Student: What is the target, and where does the binder sit on it?

Tutor: It is a vertebrate member of the acidic leucine-rich nuclear phosphoprotein 32 family. The site spans a short strand and the neighbouring loops and helices, and the binder is an 80-residue minibinder with two helices.

Student: Here is the target sequence: MEMKKRISLELRNRNPAEVAELVVDNCRSSDGEVEGLTDDYTGLEILSMVNVGLSSLSKLPSLPKLRKLEVSDNTISGGLDALAEKCPSLTYLNLSGNKIKDLSTIEPLSCPPLCSLIG

And here is the starting binder: GSHLSRRSRRKRAFFIRILRSMIENEKERLRRLARAIRRYEGMDPRSREVRRILRRLRRAYKQSKKDLKLFRAQLRRALQ

The predicted pose of the binder on its target:
């Protein structure tokens, strides 16, 4: 089942803002990006997208209350730098079984504190 | 000395928190893979299906160990 359709089915007749938990594991992203989620999910606290064929988190919408993100068993290799701005409340990330090769491109992880002694 | 902006300090704290979670989840994945590998090693080694599954599990185990090492190195950098 396509990810966009699966999210629509899980929403049912609820307002997106009413949804606190969304589990859409084992569906398929059409292009490897997050699809079918919008900024309207203002109350979402738990999101699970396990084994859905994601390659990137770049198109994740702003989820201000998201605390827990399960994205294991995808092919994610990028889009992690946006999480701090898009999901500021996030405390739990499961990224196991993905294709993360290098985290040095994420600014906070690549700039060692000692480089500041140049002055 | 140099001072990180308030936004930079919050981003660093965010990724430290996230990295700790990623490390714990990778450790749990390694435990699950190790158990699965032991189970299939007890099966018929002449079975083509058993050999195929073991190769996949061992490859996943190697990758998960590399990821754990990467995440630990990044956490160490972020804490310095």
């Amino acid at each position: 089942m396509e990810m966009k359709k699966r999210i629509s089915l899980e929403l049912r007749n609820r307002n997106p803002a009413e949804v606190a938990e969304l589990v859409v594991d084992n569906c398929r992203s059409s292009d490897g990006e997050v699809e079918g989620l919008t900024d309207d999910y203002t109350g979402l606290e738990i999101l699970s997208m396990v084994n859905v064929g994601l390659s990137s988190l770049s198109k994740l919408p702003s989820l201000p209350k998201l605390r827990k993100l399960e994205v294991s068993d995808n092919t994610i290799s990028g889009g992690l730098d946006a999480l701090a701005e898009k999901c500021p409340s996030l405390t739990y990330l499961n990224l196991s079984g993905n294709k993360i090769k290098d985290l040095s491109t994420i600014e906070p992880l690549s700039c060692p504190p000692l480089c500041s002694l140049i002055g | 000395g140099s001072h990180l902006s308030r936004r930079s300090r919050r981003k660093r704290a965010f990724f430290i928190r996230i990295l700790r979670s990623m490390i714990e989840n990778e450790k749990e994945r390694l435990r699950r893979l190790a158990r699965a590998i032991r189970r299939y090693e007890g099966m018929d080694p002449r079975s083509r299906e058993v050999r195929r599954i073991l190769r996949r599990l061992r490859r996943a185990y190697k990758q998960s160990k590399k990821d754990l090492k990467l995440f630990r190195a990044q956490l160490r950098r972020a804490l310095q």

How are the mutations judged?

Tutor: The structures and the effect of each mutation are inferred from computer predictions, not measured. Each round is compared with the working design, the best one so far.

Student: How does K11R look for binding?

Tutor: Poor; predicted binding deteriorates. K11, on the binder's first helix, lies against target A84 and P108 and forms a salt bridge with E85. Arginine keeps the charge but only grazes target D81, A84 and E85. The binder also shifts, losing contacts with target P108, L109 and L103. The starting sequence stays.

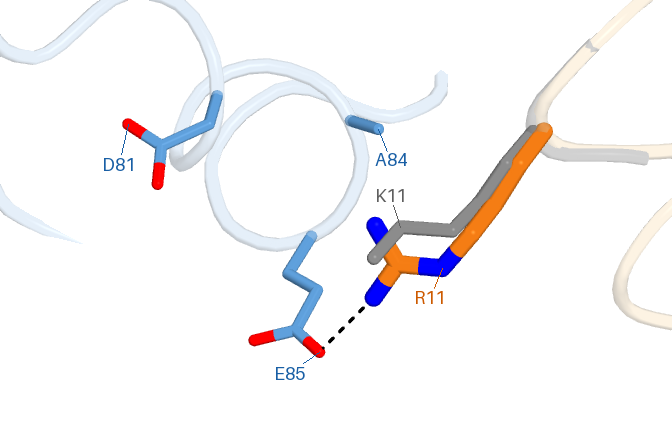
K11R near target D81, A84 and E85, with the old side chain gray, the new one orange and target residues blue. Throughout, dashed lines are the polar contacts of just the one model drawn; the description keeps to bonds found in a majority of the models.

Student: Verdict on R29Y?

Tutor: Beneficial, by a large predicted margin. Binder R29, further along the first helix, forms a salt bridge with target D73 and touches S96. Tyrosine hydrogen-bonds to D73 and rests against S96, G97 and I118, so this patch may suit a flat ring with a polar tip. The pose shifts, drawing binder F15 away from target I106, P108 and L109. R29Y enters the working design.

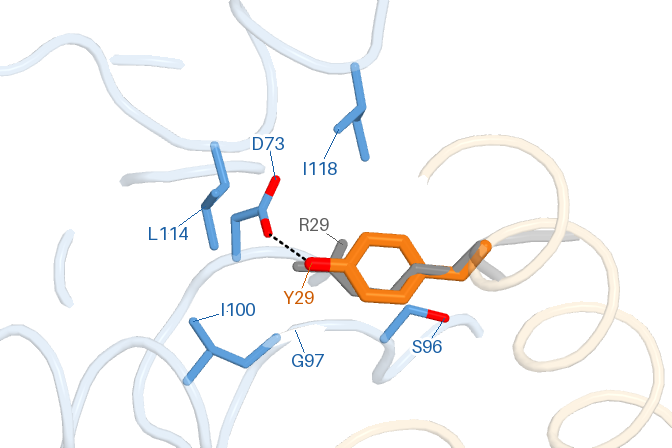
R29Y with target D73, S96, G97 and I118.

Student: Would K11R/F15W be a step backward for this binder?

Tutor: No, a predicted step forward, and both are kept. In the shifted pose, binder K11 and F15 hardly reach the target. R11 now hydrogen-bonds to the backbone of target D81 and T105, while W15 settles against L80, L83 and I106. The larger ring plausibly fills that hydrophobic patch better, but the credit cannot be divided, since K11R alone was judged in another pose.

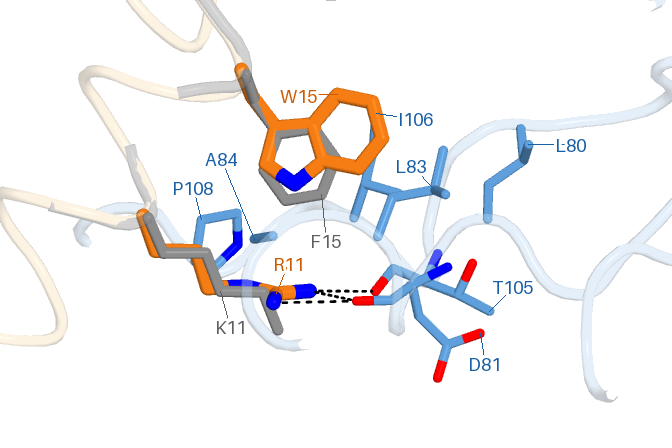
K11R/F15W with target L80, D81, L83, T105 and I106.

Student: If we introduce S21V/R39Y, should we expect the binder to improve?

Tutor: No, expect a decline. Binder S21 touches target Y92 and hydrogen-bonds to the backbone of L93 in the strand. Valine, lacking a hydroxyl, keeps only the Y92 contact. Binder position 39 has no lasting contact with either side chain. The pose also moves, breaking the hydrogen bonds from binder R17 to target P88 and from binder Y29 to target D73.

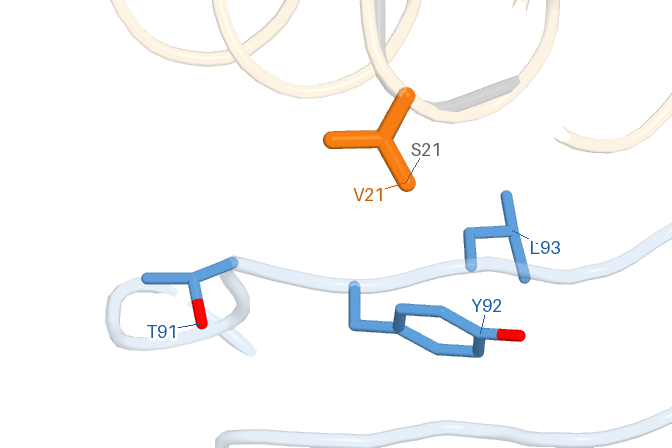
S21V beside target T91, Y92 and L93.

Student: Gain, loss or no change from F14Y/I18L?

Tutor: A predicted loss. Tyrosine preserves the packing of binder F14 against target L83, A84, P88 and L90, adding hydrogen bonds to the backbone of L83 and C87. Leucine, like binder I18, touches target L90, T91 and L93. Elsewhere, binder R7 loses a salt bridge to target E85, and binder R17 its bond to target P88. Burying a hydroxyl may cost more than its bonds repay, or leucine may fit less well.

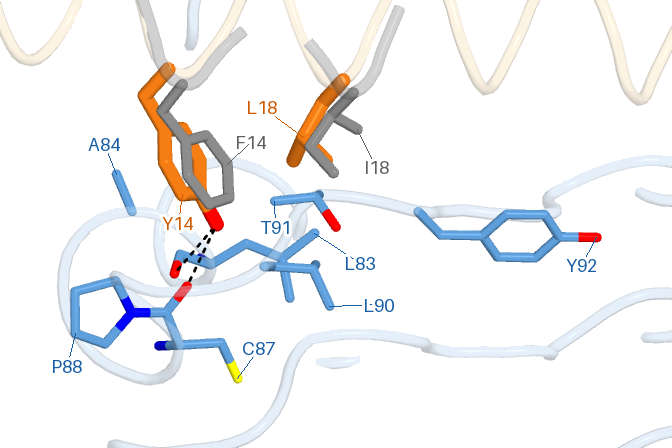
F14Y/I18L among target L83, A84, C87, P88, L90 and T91.

Student: How does A60R/Q74T look for binding?

Tutor: Promising: predicted binding improves, and both join the working design. They lie on the binder's second helix, where position 60 makes no lasting contact before or after. Binder Q74 touches target L103, and threonine adds E107. Meanwhile binder R11 trades its backbone partner, target D81, for I106 and P108. The gain could come from either mutation, perhaps through that rearrangement.

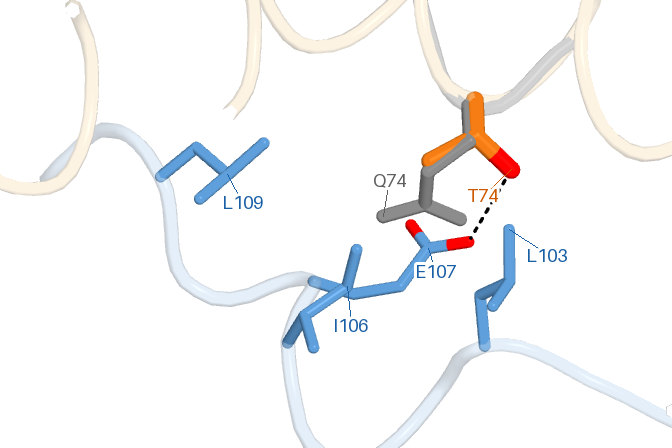
Q74T with target L103, I106, E107 and L109.

Student: Verdict on R11A/F14V?

Tutor: Detrimental, with a large predicted drop. Alanine gives up the bonds from binder R11 to the backbone of target I106 and P108, and merely brushes A84. Valine reaches only target A84, where binder F14 also covers L83, P88 and L90. Both side chains shrink, so lost bonds and lost hydrophobic packing are each plausible causes.

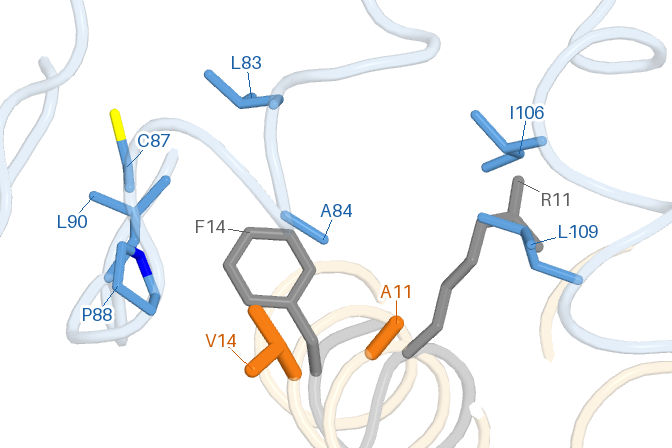
R11A/F14V with target L83, A84, P88, L90 and I106.

Student: Would L19M be a step backward?

Tutor: No, the prediction is more like standing still. Binder L19 skims target L103, whereas the longer methionine packs against both L103 and L109. However, binder R11 loses its bonds to target I106 and P108, which may cancel the benefit. The working design keeps L19.

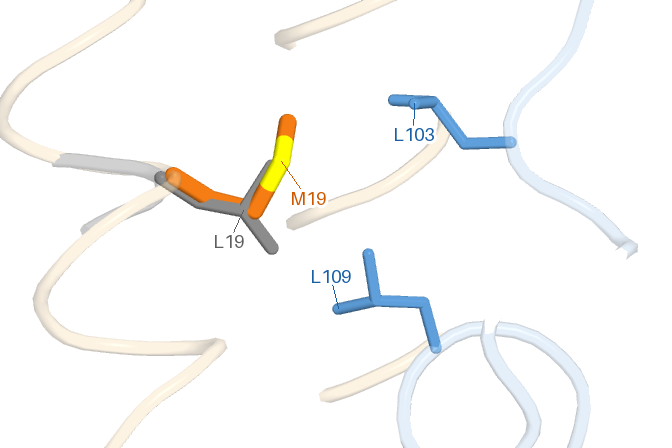
L19M beside target L103 and L109.

Student: If we introduce R11I/R12Y, should we expect an improvement?

Tutor: No, expect no meaningful change, so neither is kept. Isoleucine replaces the backbone bonds made by binder R11 with packing against target A84 and P108. Binder R12 touches target L109, while tyrosine lies on P112 and P113. Binder R77 also loses its salt bridge to target E107. New nonpolar contacts seem roughly to balance the lost polar ones.

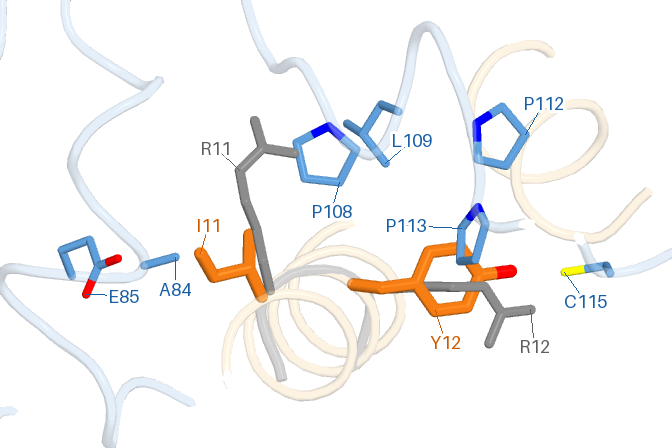
R11I/R12Y with target A84, P108, L109, P112 and P113.

Student: Gain, loss or no change from S21N?

Tutor: No real change is predicted. Asparagine, also small and polar, reproduces serine's contact with target Y92 and its hydrogen bond to the L93 backbone. Binder N25 loses its bonds to target Y92 and S96 at little apparent cost. Serine stays.

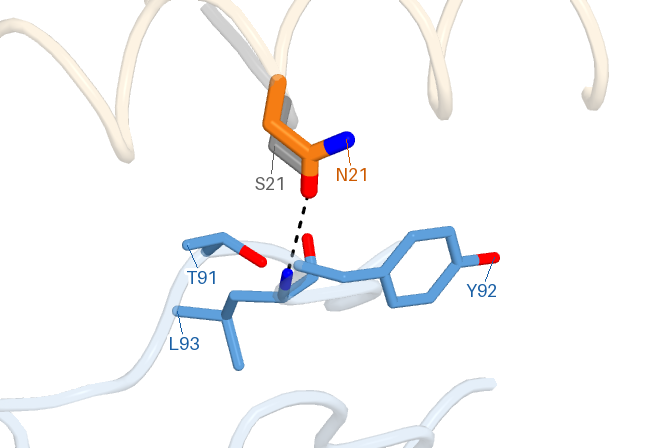
S21N beside target T91, Y92 and L93.

Student: How does I18L/E26H look for binding?

Tutor: Very poor; modelled binding deteriorates sharply. Leucine keeps the partners of binder I18 and adds target Y92. Binder E26 hydrogen-bonds to target S96, whereas histidine only rests against L95 and S96. Further away, binder R11 and R17 lose their bonds to target P108 and P88, respectively. I18L is again part of a losing pair, but its own share is unknown.

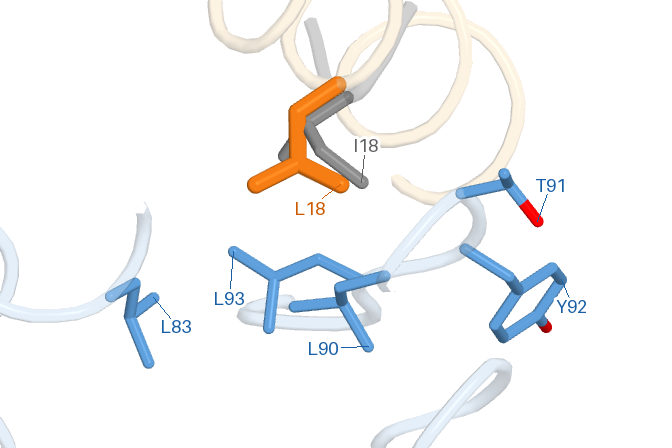
I18L among target L83, L90, T91, Y92 and L93.

Student: Verdict on S21Y/Y29Q?

Tutor: Strongly detrimental in the prediction. Tyrosine at binder position 21 touches target T91, giving up Y92 and the L93 backbone bond. Glutamine at binder position 29 scarcely reaches target S96, with neither the D73 bond nor the G97 contact. Binder R11 also lets go of target I106 and P108. This fits the ring at 29 being valuable, though both mutations may hurt.

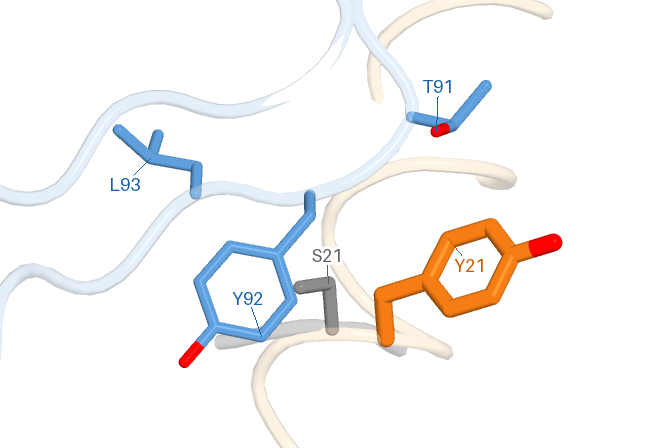
S21Y beside target T91, Y92 and L93.

Student: Would R17K/E26F be a step backward?

Tutor: Yes, predicted binding worsens. Binder R17 hydrogen-bonds to the backbone of target P88 and L90, a job suited to arginine's broad, forked tip. Lysine has the same charge but retains only the contact with target T91. Phenylalanine at binder position 26 lies against target L95 and S96 but cannot replace glutamate's bond to S96. Either loss could matter.

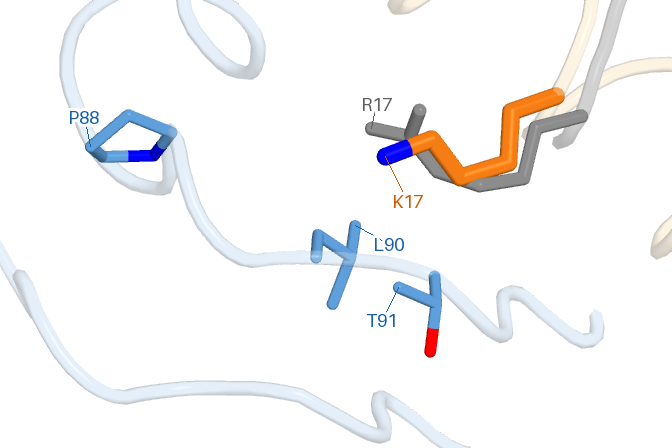
R17K with target P88, L90 and T91.

Student: If we introduce I18V/S21H, should we expect the binder to improve?

Tutor: No, expect a decline. Valine still meets target L90, T91 and L93, though with less bulk than binder I18. Histidine hydrogen-bonds to the backbone of target T91, whereas binder S21 bonds to L93. Looser packing or the displaced bond might be responsible, and binder N25 also loses its backbone bond to target S96.

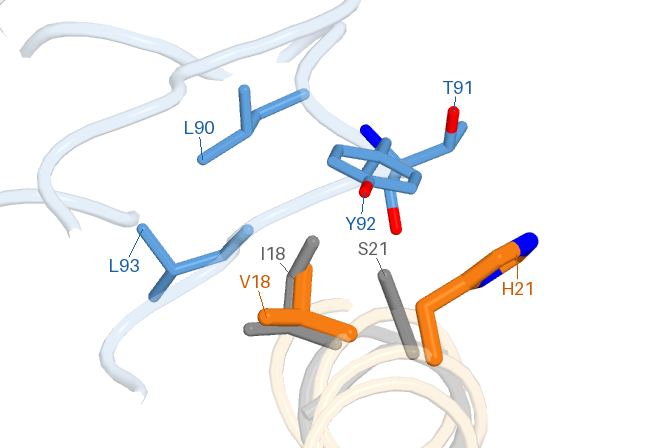
I18V/S21H along target L90, T91, Y92 and L93.

Student: Gain, loss or no change from F71W?

Tutor: Essentially no predicted change. F71, on the binder's second helix, rests on target L103, and tryptophan extends to I100 as well. Binder Y29 gains packing with target D73, while binder N25 loses its backbone bond to target S96. There seems to be room for the larger ring but no net reward, so F71 stays.

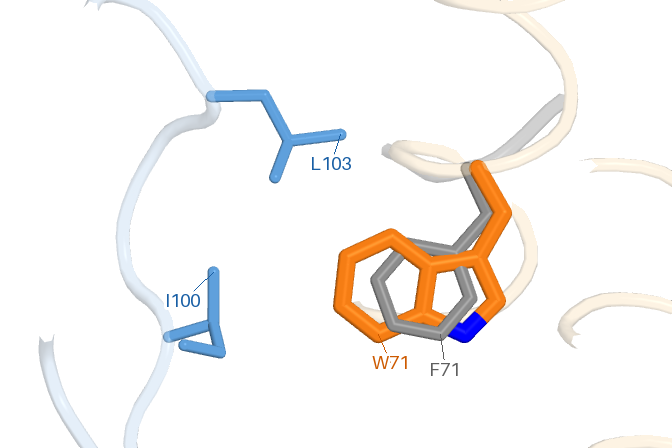
F71W beside target I100 and L103.

Student: How does I18H/E26S look for binding?

Tutor: Poor; computed binding falls steeply. Histidine keeps the partners of binder I18, adding target Y92 and a bond to the L90 backbone, but it puts a polar ring among leucines, which may be costly. Serine at binder position 26 bonds to target S96 through its own backbone and loses glutamate's packing there. Binder R11 also loses its hold on target I106 and P108.

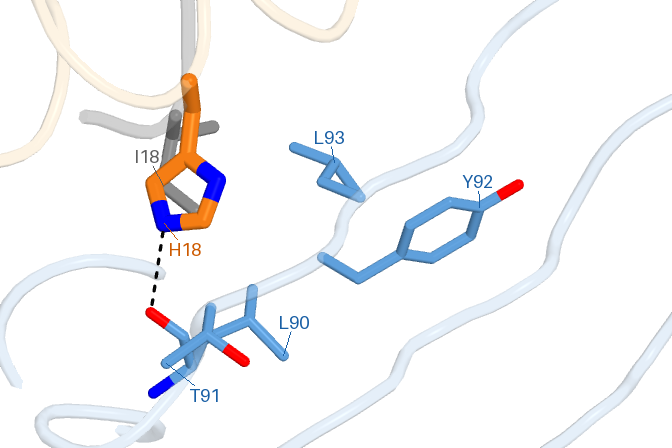
I18H among target L90, T91, Y92 and L93.

Student: Verdict on F14W/S21Y?

Tutor: Detrimental, and the predicted loss is large. Tryptophan covers the same patch as binder F14 and adds a bond to the backbone of target C87. Tyrosine touches target Y92 but lacks serine's bond to L93. Binder R60 gains a salt bridge to target D73, yet binder R11 releases target I106 and P108. The added bulk may disturb how the first helix sits.

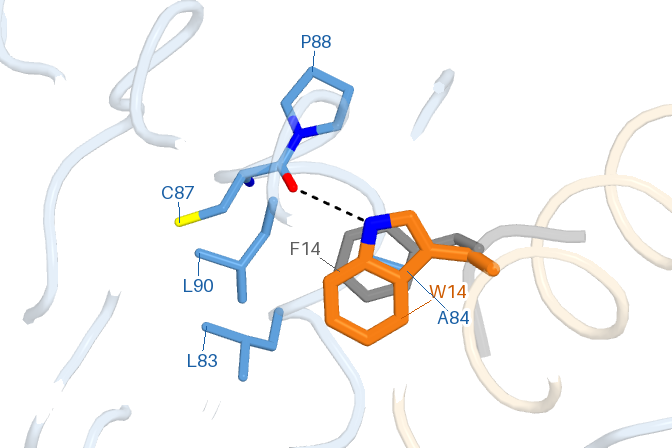
F14W among target L83, A84, C87, P88 and L90.

Student: Would R7M/Y29I be a step backward?

Tutor: Yes, binding is expected to worsen greatly. Binder position 7 has no stable contact with either side chain. Isoleucine at binder position 29 only grazes target S96, losing tyrosine's bond to D73 and its contact with G97, and binder R11 loses its bonds too. The missing tyrosine is the likelier cause, though this pair does not isolate it.

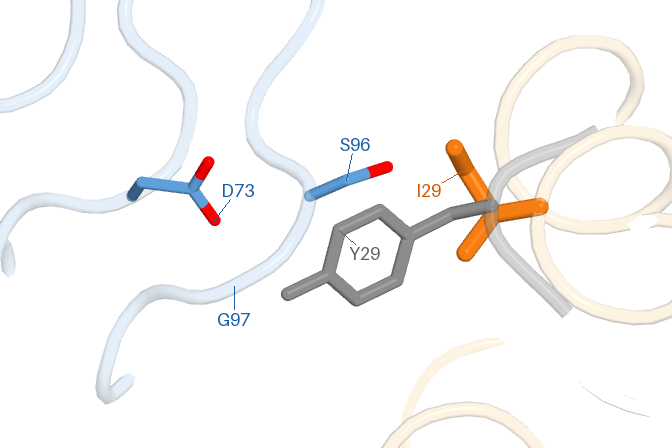
Y29I with target D73, S96 and G97.

Student: Which design comes out best overall?

Tutor: The one carrying K11R/F15W/R29Y/A60R/Q74T. It is predicted to bind far better than the start, and its interface is modelled with confidence. Its sequence is: GSHLSRRSRRRRAFWIRILRSMIENEKEYLRRLARAIRRYEGMDPRSREVRRILRRLRRRYKQSKKDLKLFRATLRRALQ

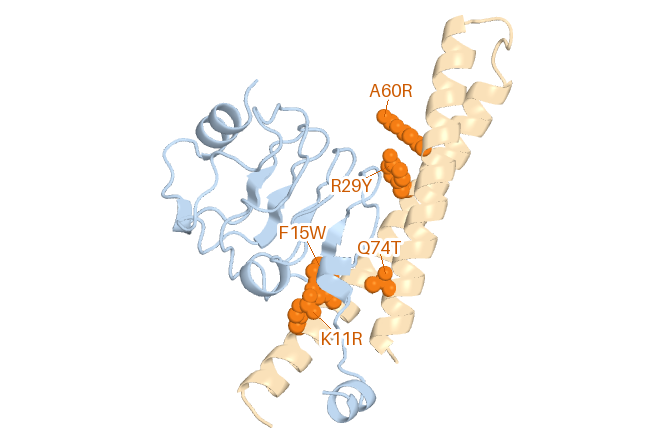
The final complex, with the target pale blue, the binder pale orange and side chains that differ from the start as orange spheres.

Student: So what does this target want from a binder?

Tutor: The predictions favor a first helix that combines hydrophobic packing with hydrogen bonds to the target's backbone. The clearest preference is tyrosine at binder position 29, bonding to target D73 and lying over S96 and G97. The hydrophobic centre uses binder F14 against target L83, A84, P88 and L90, binder W15 against target L80, L83, I106 and L109, and binder I18 and M22 around target L93.

Beside these, the favored design has a small polar residue at binder position 21, serine or asparagine, bonding to the backbone of target L93. Binder R17 bonds to the backbone of target P88 and L90, and binder N25 and E26 hold target Y92 and S96, although N25, like M22, is never varied. Binder R11 reaches the backbone of target I106 and P108, but its value depends on context, and R11I/R12Y does about as well. On the second helix, binder L70, F71 and T74 cover target L103, and binder R77 pairs with target E107.

The predictions argue against replacing binder Y29, putting bulky or nonpolar residues at 21, or altering F14, R17, I18 and E26, with the caution that these warnings come mostly from paired mutations. Extra contacts alone, as at binder positions 19 and 71, bring no predicted gain, so judge each mutation by what happens across the whole interface.